# Designing a minibinder against hydroxymethylpyrimidine kinase from Rhodobacterales

Target sequence: MTVILAIGGTDSSGGAGISRDVTAAAQLGVMVRPVVTCVTAQTDQAVEAVHAVPTDLIGRQMQAALGDAKVGAVKIGMVGAGEVASAIAQMLEGCDLPVIFDPVIRASSGGMLSDKMGLSPIVTRAELVTPNLDEAAWLSGEKTEDLNRQALLVRGHGTCAVLVKGGHGAGENSCDVLFLGDRQLSFCGPRLTQSRRGTGCTLATYIACFRALGLDLPAACGRAREMVQDYISTGHEKSRL

Starting binder: GDWREVRRRVSPPDDPDDPDDFGGYLVVTFQRDNGTTIQFREPVPADFDPDDPEALARYREYLEDIA

A model of the two together, with the target as the first chain:
Amino acid sequence: MTVILAIGGTDSSGGAGISRDVTAAAQLGVMVRPVVTCVTAQTDQAVEAVHAVPTDLIGRQMQAALGDAKVGAVKIGMVGAGEVASAIAQMLEGCDLPVIFDPVIRASSGGMLSDKMGLSPIVTRAELVTPNLDEAAWLSGEKTEDLNRQALLVRGHGTCAVLVKGGHGAGENSCDVLFLGDRQLSFCGPRLTQSRRGTGCTLATYIACFRALGLDLPAACGRAREMVQDYISTGHEKSRL
Amino acid sequence: GDWREVRRRVSPPDDPDDPDDFGGYLVVTFQRDNGTTIQFREPVPADFDPDDPEALARYREYLEDIA
């Protein structure tokens, strides 16, 4: 059984967070070991309350989840405070696992979830960071229209790959661009007119699952993007129920 | 779906002042029937031949994994 570690918050609406990670992974036959960073009271329209899990308890969850060394990859979503980010990165220092970081700064329902000043330790540890344009500007403290430069700013002094979501494409196509070392891979397809909560975190979860299943990063990104398109299409039909 | 090559070119380096053996970027676009594309942009050495029949061998594994 392939297993990933999913680090993030709970979303009582079910639209995002750890429960979404579990559902997405199950579609690929992948088990999730969760590490909860915060508990939120959310609806589809709002974040009503956020309660952070103590850093020590986050560490104890990680120790328990990593204890048998069967985890194949790590997906990190909502983290909250910089102290938590540092603790997570420190505990992952000794393991040779792909780390996929979805740099969530805002709940899909609109509320702010993360302290931008403190996420650098996770970016430095990550194999991949998956920001949209707003998240990339927020992480780096600077917005630029040159996507290659924007990815370099997100990476900073680190070596992570960066997948910039929705970086190109007006009109009929949308593109996600993977910056991997000196390589660029642009994944483009017809722009869907529909949206669905949890699309960003679901993409990162699929990438982590495909990495744990043995695909390299470019292939994992390509496969994950196709899975998200299916998720958006079927989710809109099911959401209307 | 099967991926087909729809574009291949070598574009100049981002920094033309770099004195090393850097020859530019190979830019290759693949497309499949549903309209999705993947474009690769990778550095190549100064002596790279884009017309070499094996120029695209490096992408075969990725395209199979994505299919």

The structures and binding effects described here are all computed predictions, not measurements.

## The binder's third strand and helix

Q: What does T37L/I66Q do to the starting design, the first baseline?

A: The predicted effect is strongly negative. In the baseline, binder Thr37 in the third strand forms a backbone hydrogen bond with target Cys188, while Ile66 in the helix rests against target Ala219 and Gly222. The variant cannot be placed reliably on the target, so neither swap can be singled out.

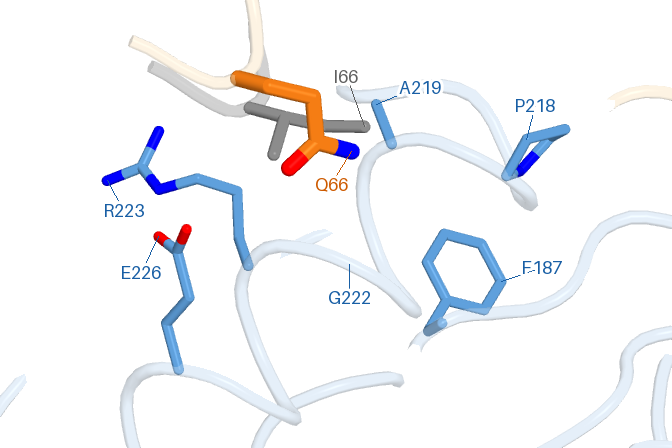
I66Q near target Ala219, Gly222 and Arg223, with the old side chain gray, the new one orange and target residues blue. Only one of the repeated predictions is pictured each time, with dashes for its possible hydrogen bonds; the text counts only contacts that most of the models share.

Q: How does F40L, in the third strand, compare?

A: Computed binding goes down. Leucine still lies against target Leu185, as phenylalanine does, but binder Glu42 loses its salt bridge with target Arg183. Binder Tyr62 gives up its hydrogen bond to target Asp216, and binder Glu61 comes close to that like charge. The larger ring may help hold the surrounding interface in place.

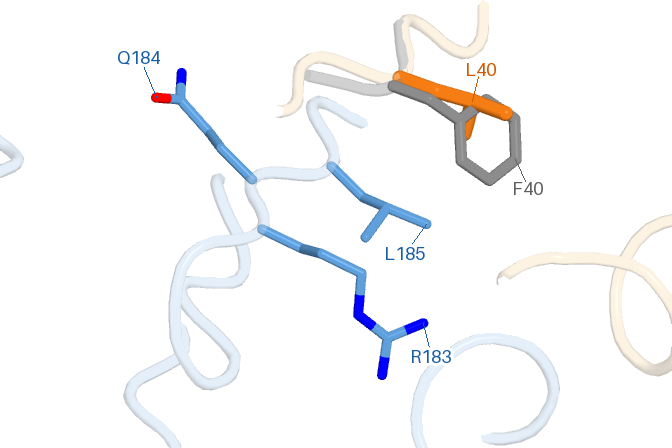
F40L beside target Arg183, Gln184 and Leu185.

Q: What happens with P43R, farther along that strand?

A: It comes out far behind in the prediction. Binder Pro43 sits against target Asp182, whereas arginine finds no lasting partner, despite its opposite charge. Proline's rigid ring may shape this end of the strand in a way a flexible side chain cannot.

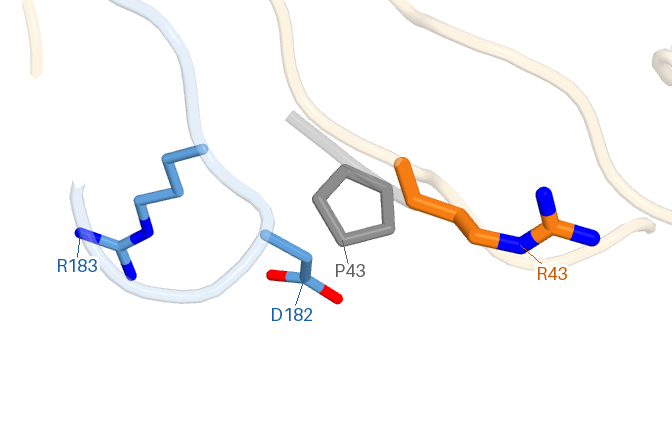
P43R near target Asp182 and Arg183.

Q: Where does F40G leave the design?

A: This swap is predicted to diminish binding. Glycine only grazes target Gln184 and Leu185. Binder Tyr62 shifts from target Asp216 toward Leu185 and Ala219, and binder Arg58 approaches the like-charged target Arg183. Both smaller replacements thus rearrange the neighborhood, suggesting that phenylalanine's bulk is useful here.

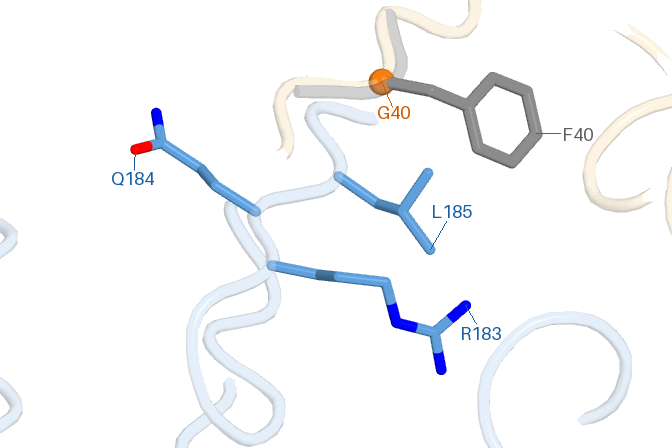
F40G beside target Arg183, Gln184 and Leu185.

Q: What follows from Y25R/I66A, in the second strand and the helix?

A: The pair is computed to be unfavorable. Binder Arg25 donates a hydrogen bond to the backbone of target Asp182, a residue that Tyr25 only brushes. However, Ala66 does not keep isoleucine's contact with target Ala219 and Gly222, and binder Asp65 loses its backbone hydrogen bond to target Arg223. A looser helix could explain the result, though the swaps are not separated.

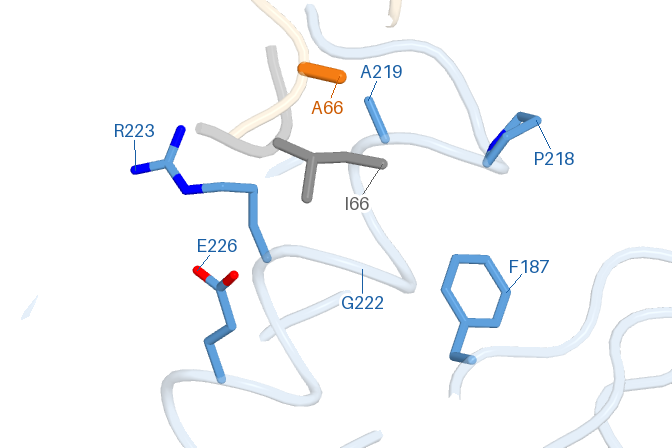
I66A facing target Ala219, Gly222 and Arg223.

## Along the strand pairing

Q: How does the round with T36R turn out?

A: Computed binding goes up, and this design becomes the baseline. At the start of the binder's third strand, Thr36 simply touches target Gly189. Arginine reaches the target's helix, forming salt bridges with Glu226 and Asp230 and lying along Gln229. Binder Trp3 also settles against target Glu226, while Tyr62 trades target Asp216 for Ala219. A long, positive side chain plausibly suits this acidic patch.

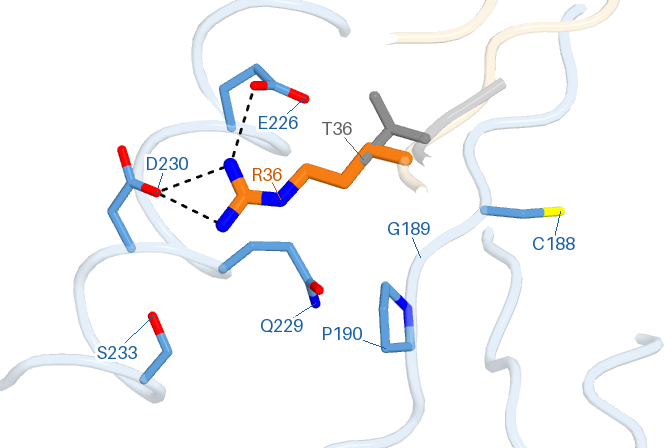
T36R with target Gly189, Glu226, Gln229 and Asp230.

Q: What does R36S/E42D do to this baseline?

A: The predicted effect is about neutral, and the baseline stays. Serine loses arginine's salt bridges and makes only glancing contact with target Cys188, Gly189 and Gln229, and binder Trp3 leaves target Glu226. Binder Asp42 retains glutamate's salt bridge with target Arg183. The contacts do not explain the tie: E42D may offset a loss, or Arg36 may matter less than it appears to.

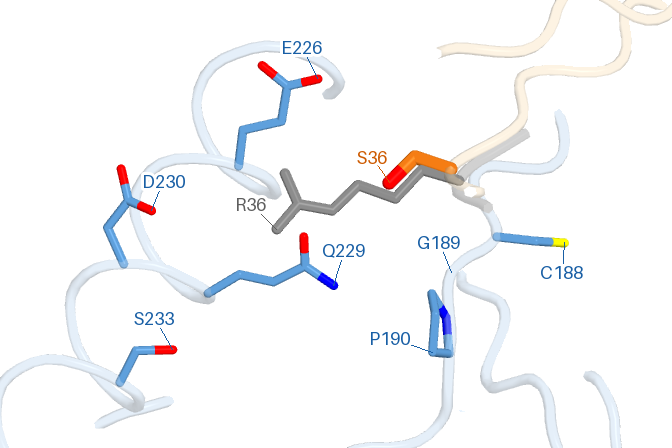
R36S near target Gly189, Glu226, Gln229 and Asp230.

Q: How does R9E/R41F fare?

A: It is computed to be highly unfavorable, with no dependable bound arrangement. In the baseline, binder Arg9 in the first strand has no stable target partner, while Arg41 rests on target Gln184 and pairs with its backbone. Reversing the charge at position 9 might disturb the binder's fold, or phenylalanine might suit the polar Gln184 poorly. This round cannot tell which.

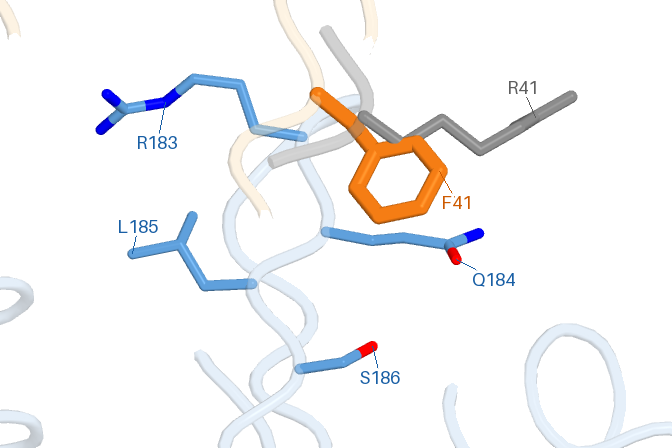
R41F, with the variant overlaid on the baseline's pose, near target Gln184 and Ser186.

Q: What is the effect of I38V/E42D?

A: The pair is predicted to boost binding, and both swaps enter the baseline. Each shortens a side chain in the third strand while preserving its role: Val38 still meets target Phe187, and Asp42 still forms a salt bridge with target Arg183. Binder Asp65 gains contact with target Leu215 and Ala219, so the smaller residues may let the helix sit closer. Neither swap is tested alone, so the credit belongs to the pair.

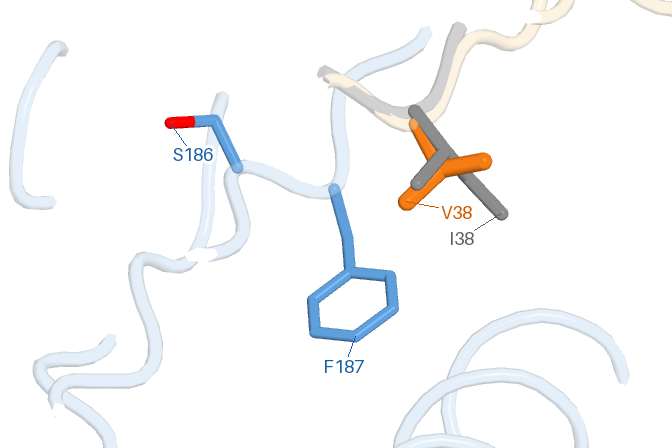
I38V beside target Ser186 and Phe187.

## Facing the target's helix, and a binder loop

Q: What does R32K do in the binder's second strand?

A: Computed binding is essentially unchanged, and the baseline keeps Arg32. Lysine carries the same positive charge and maintains the salt bridge with target Glu226.

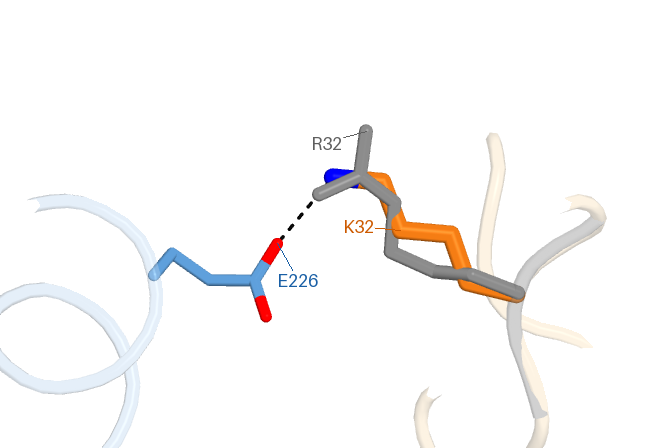
R32K opposite target Glu226.

Q: How does T37S/I66Y compare?

A: It comes out behind in the prediction. Binder Ser37 preserves the backbone bond with target Cys188. Where Ile66 now touches target Arg223, tyrosine spreads over Gly222, Arg223 and Glu226 and hydrogen bonds to the backbone of Gly222 and Arg223. Binder Tyr62 gains target Phe187, but Asp65 loses target Leu215. The added contacts bring no net benefit; the ring may displace the helix, or the strand may miss threonine's branched side chain, which favors an extended backbone.

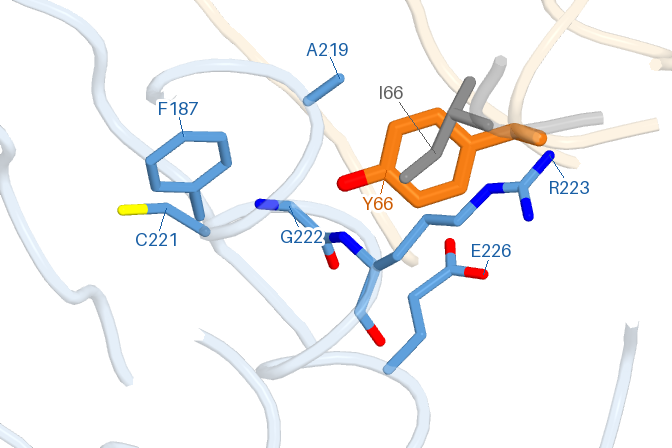
I66Y near target Gly222, Arg223 and Glu226.

Q: What happens with D17E, in a binder loop?

A: The predicted effect is negligible, and the swap is not kept. Neither acidic residue holds a contact with the target, so a slightly longer side chain has little to change.

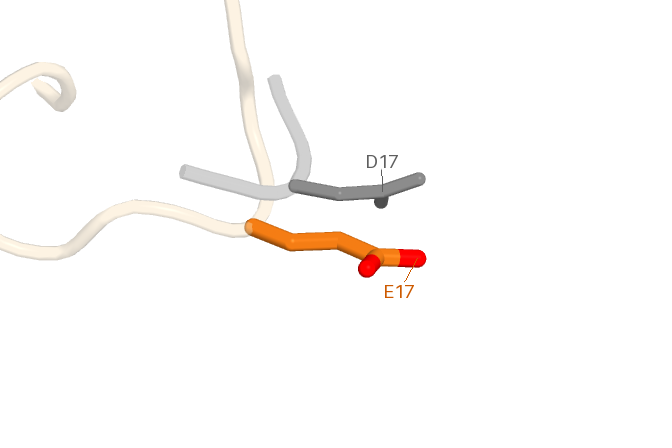
D17E, with no target residue close enough to be drawn.

Q: Where does I66T leave the design?

A: It comes out level in the prediction, so Ile66 remains. Threonine, branched like isoleucine, keeps the contact with target Arg223 and adds Ala219. Binder Tyr62 gains target Phe187, while Asp65 leaves target Leu215 and Ala219, and binder Glu61 nears the like-charged target Asp216. These gains and losses may cancel.

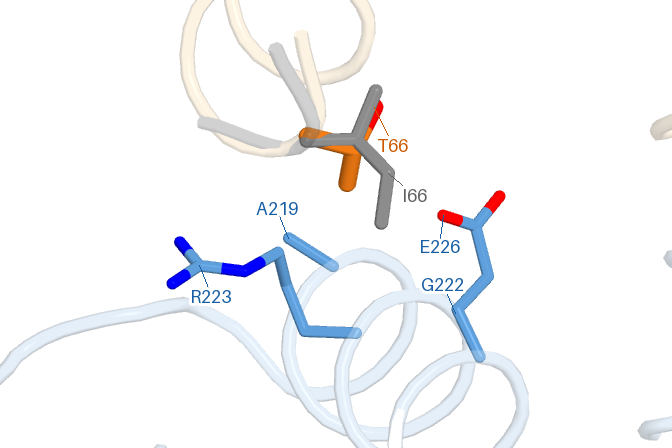
I66T beside target Ala219 and Arg223.

Q: What follows from Q39R/Y62Q?

A: The predicted effect is negative. Binder Arg39 keeps the backbone pairing with target Ser186. In the helix, Gln62 exchanges tyrosine's packing against target Pro218 and Ala219 for a hydrogen bond to Arg183. Binder Asp65 loses target Leu215 and Ala219, and Ile66 moves from target Arg223 to Phe187. Removing the ring from a nonpolar surface probably unseats the helix, although Q39R may contribute.

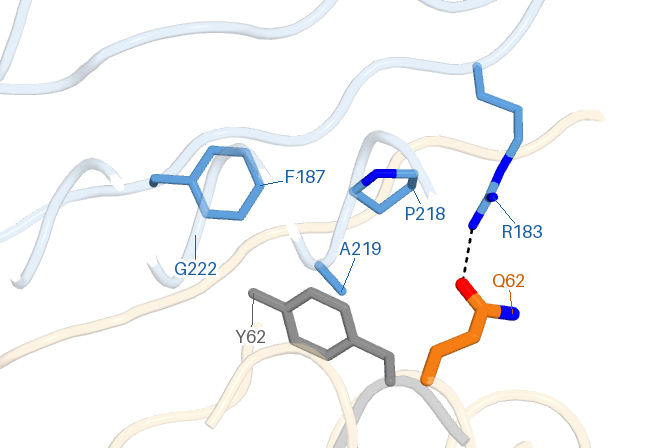
Y62Q among target Arg183, Pro218 and Ala219.

Q: How does the round with R32H turn out?

A: Computed binding holds about steady, and the baseline stands. Histidine, shorter and mostly uncharged, loses the salt bridge with target Glu226. That bridge therefore seems dispensable, perhaps because binder Arg36 also pairs with Glu226.

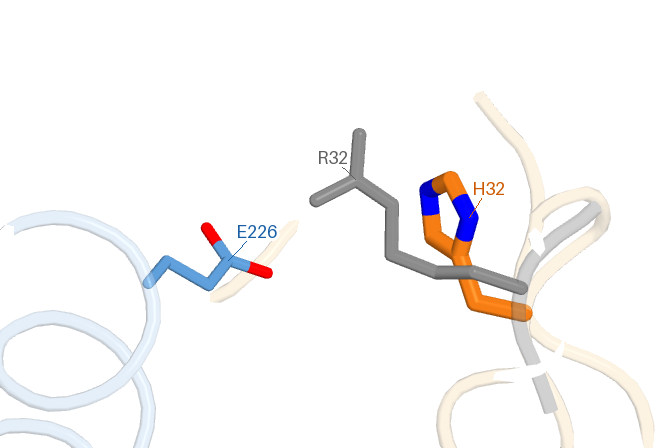
R32H opposite target Glu226.

Q: What is the effect of W3K/V38F?

A: It is predicted to diminish binding sharply, and no convincing complex emerges. In the baseline, binder Trp3, in a loop, lies against target Glu226, and Val38 against target Phe187. Phenylalanine may be too large for a site that accepts valine and isoleucine, but the loss of tryptophan could also be responsible.

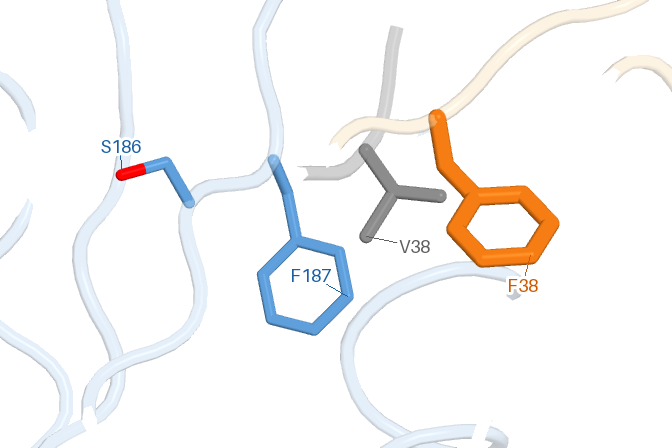
V38F beside target Ser186 and Phe187.

## The whole interface

The best design carries T36R/I38V/E42D. It comes out far ahead of the start in the prediction, and its interface is modelled with confidence.

Final binder: GDWREVRRRVSPPDDPDDPDDFGGYLVVTFQRDNGRTVQFRDPVPADFDPDDPEALARYREYLEDIA

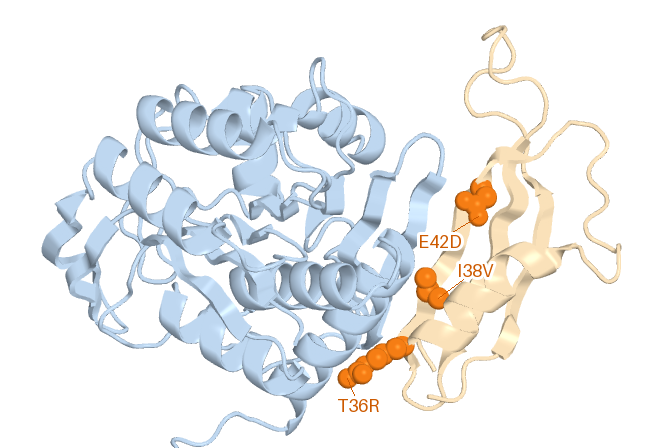
The final complex, with the target pale blue, the binder pale orange and side chains that differ from the start as orange spheres.

The predictions favor a binder that pairs strand to strand with this target, with residues 37, 39 and 41 bonding to the backbone of target Cys188, Ser186 and Gln184. Between and beyond them, the preferred side chains are a compact branched one at 38 against target Phe187, phenylalanine at 40 against Leu185, an acid at 42 opposite Arg183, and proline at 43 beside Asp182.

Along the target's helix, they favor arginine over threonine at binder position 36, facing Glu226 and Asp230, though serine paired with Asp42 holds level. Binder Tyr62 suits target Pro218 and Ala219, and position 66 accepts isoleucine or threonine. Position 32 tolerates substitution, as does loop position 17 for a conservative swap.

The clearest swaps to avoid are smaller residues at 40 and arginine at 43. The predictions also caution against a ring at 38 or 41, glutamine at 62, and alanine, glutamine or tyrosine at 66, although each of those is seen only alongside another swap.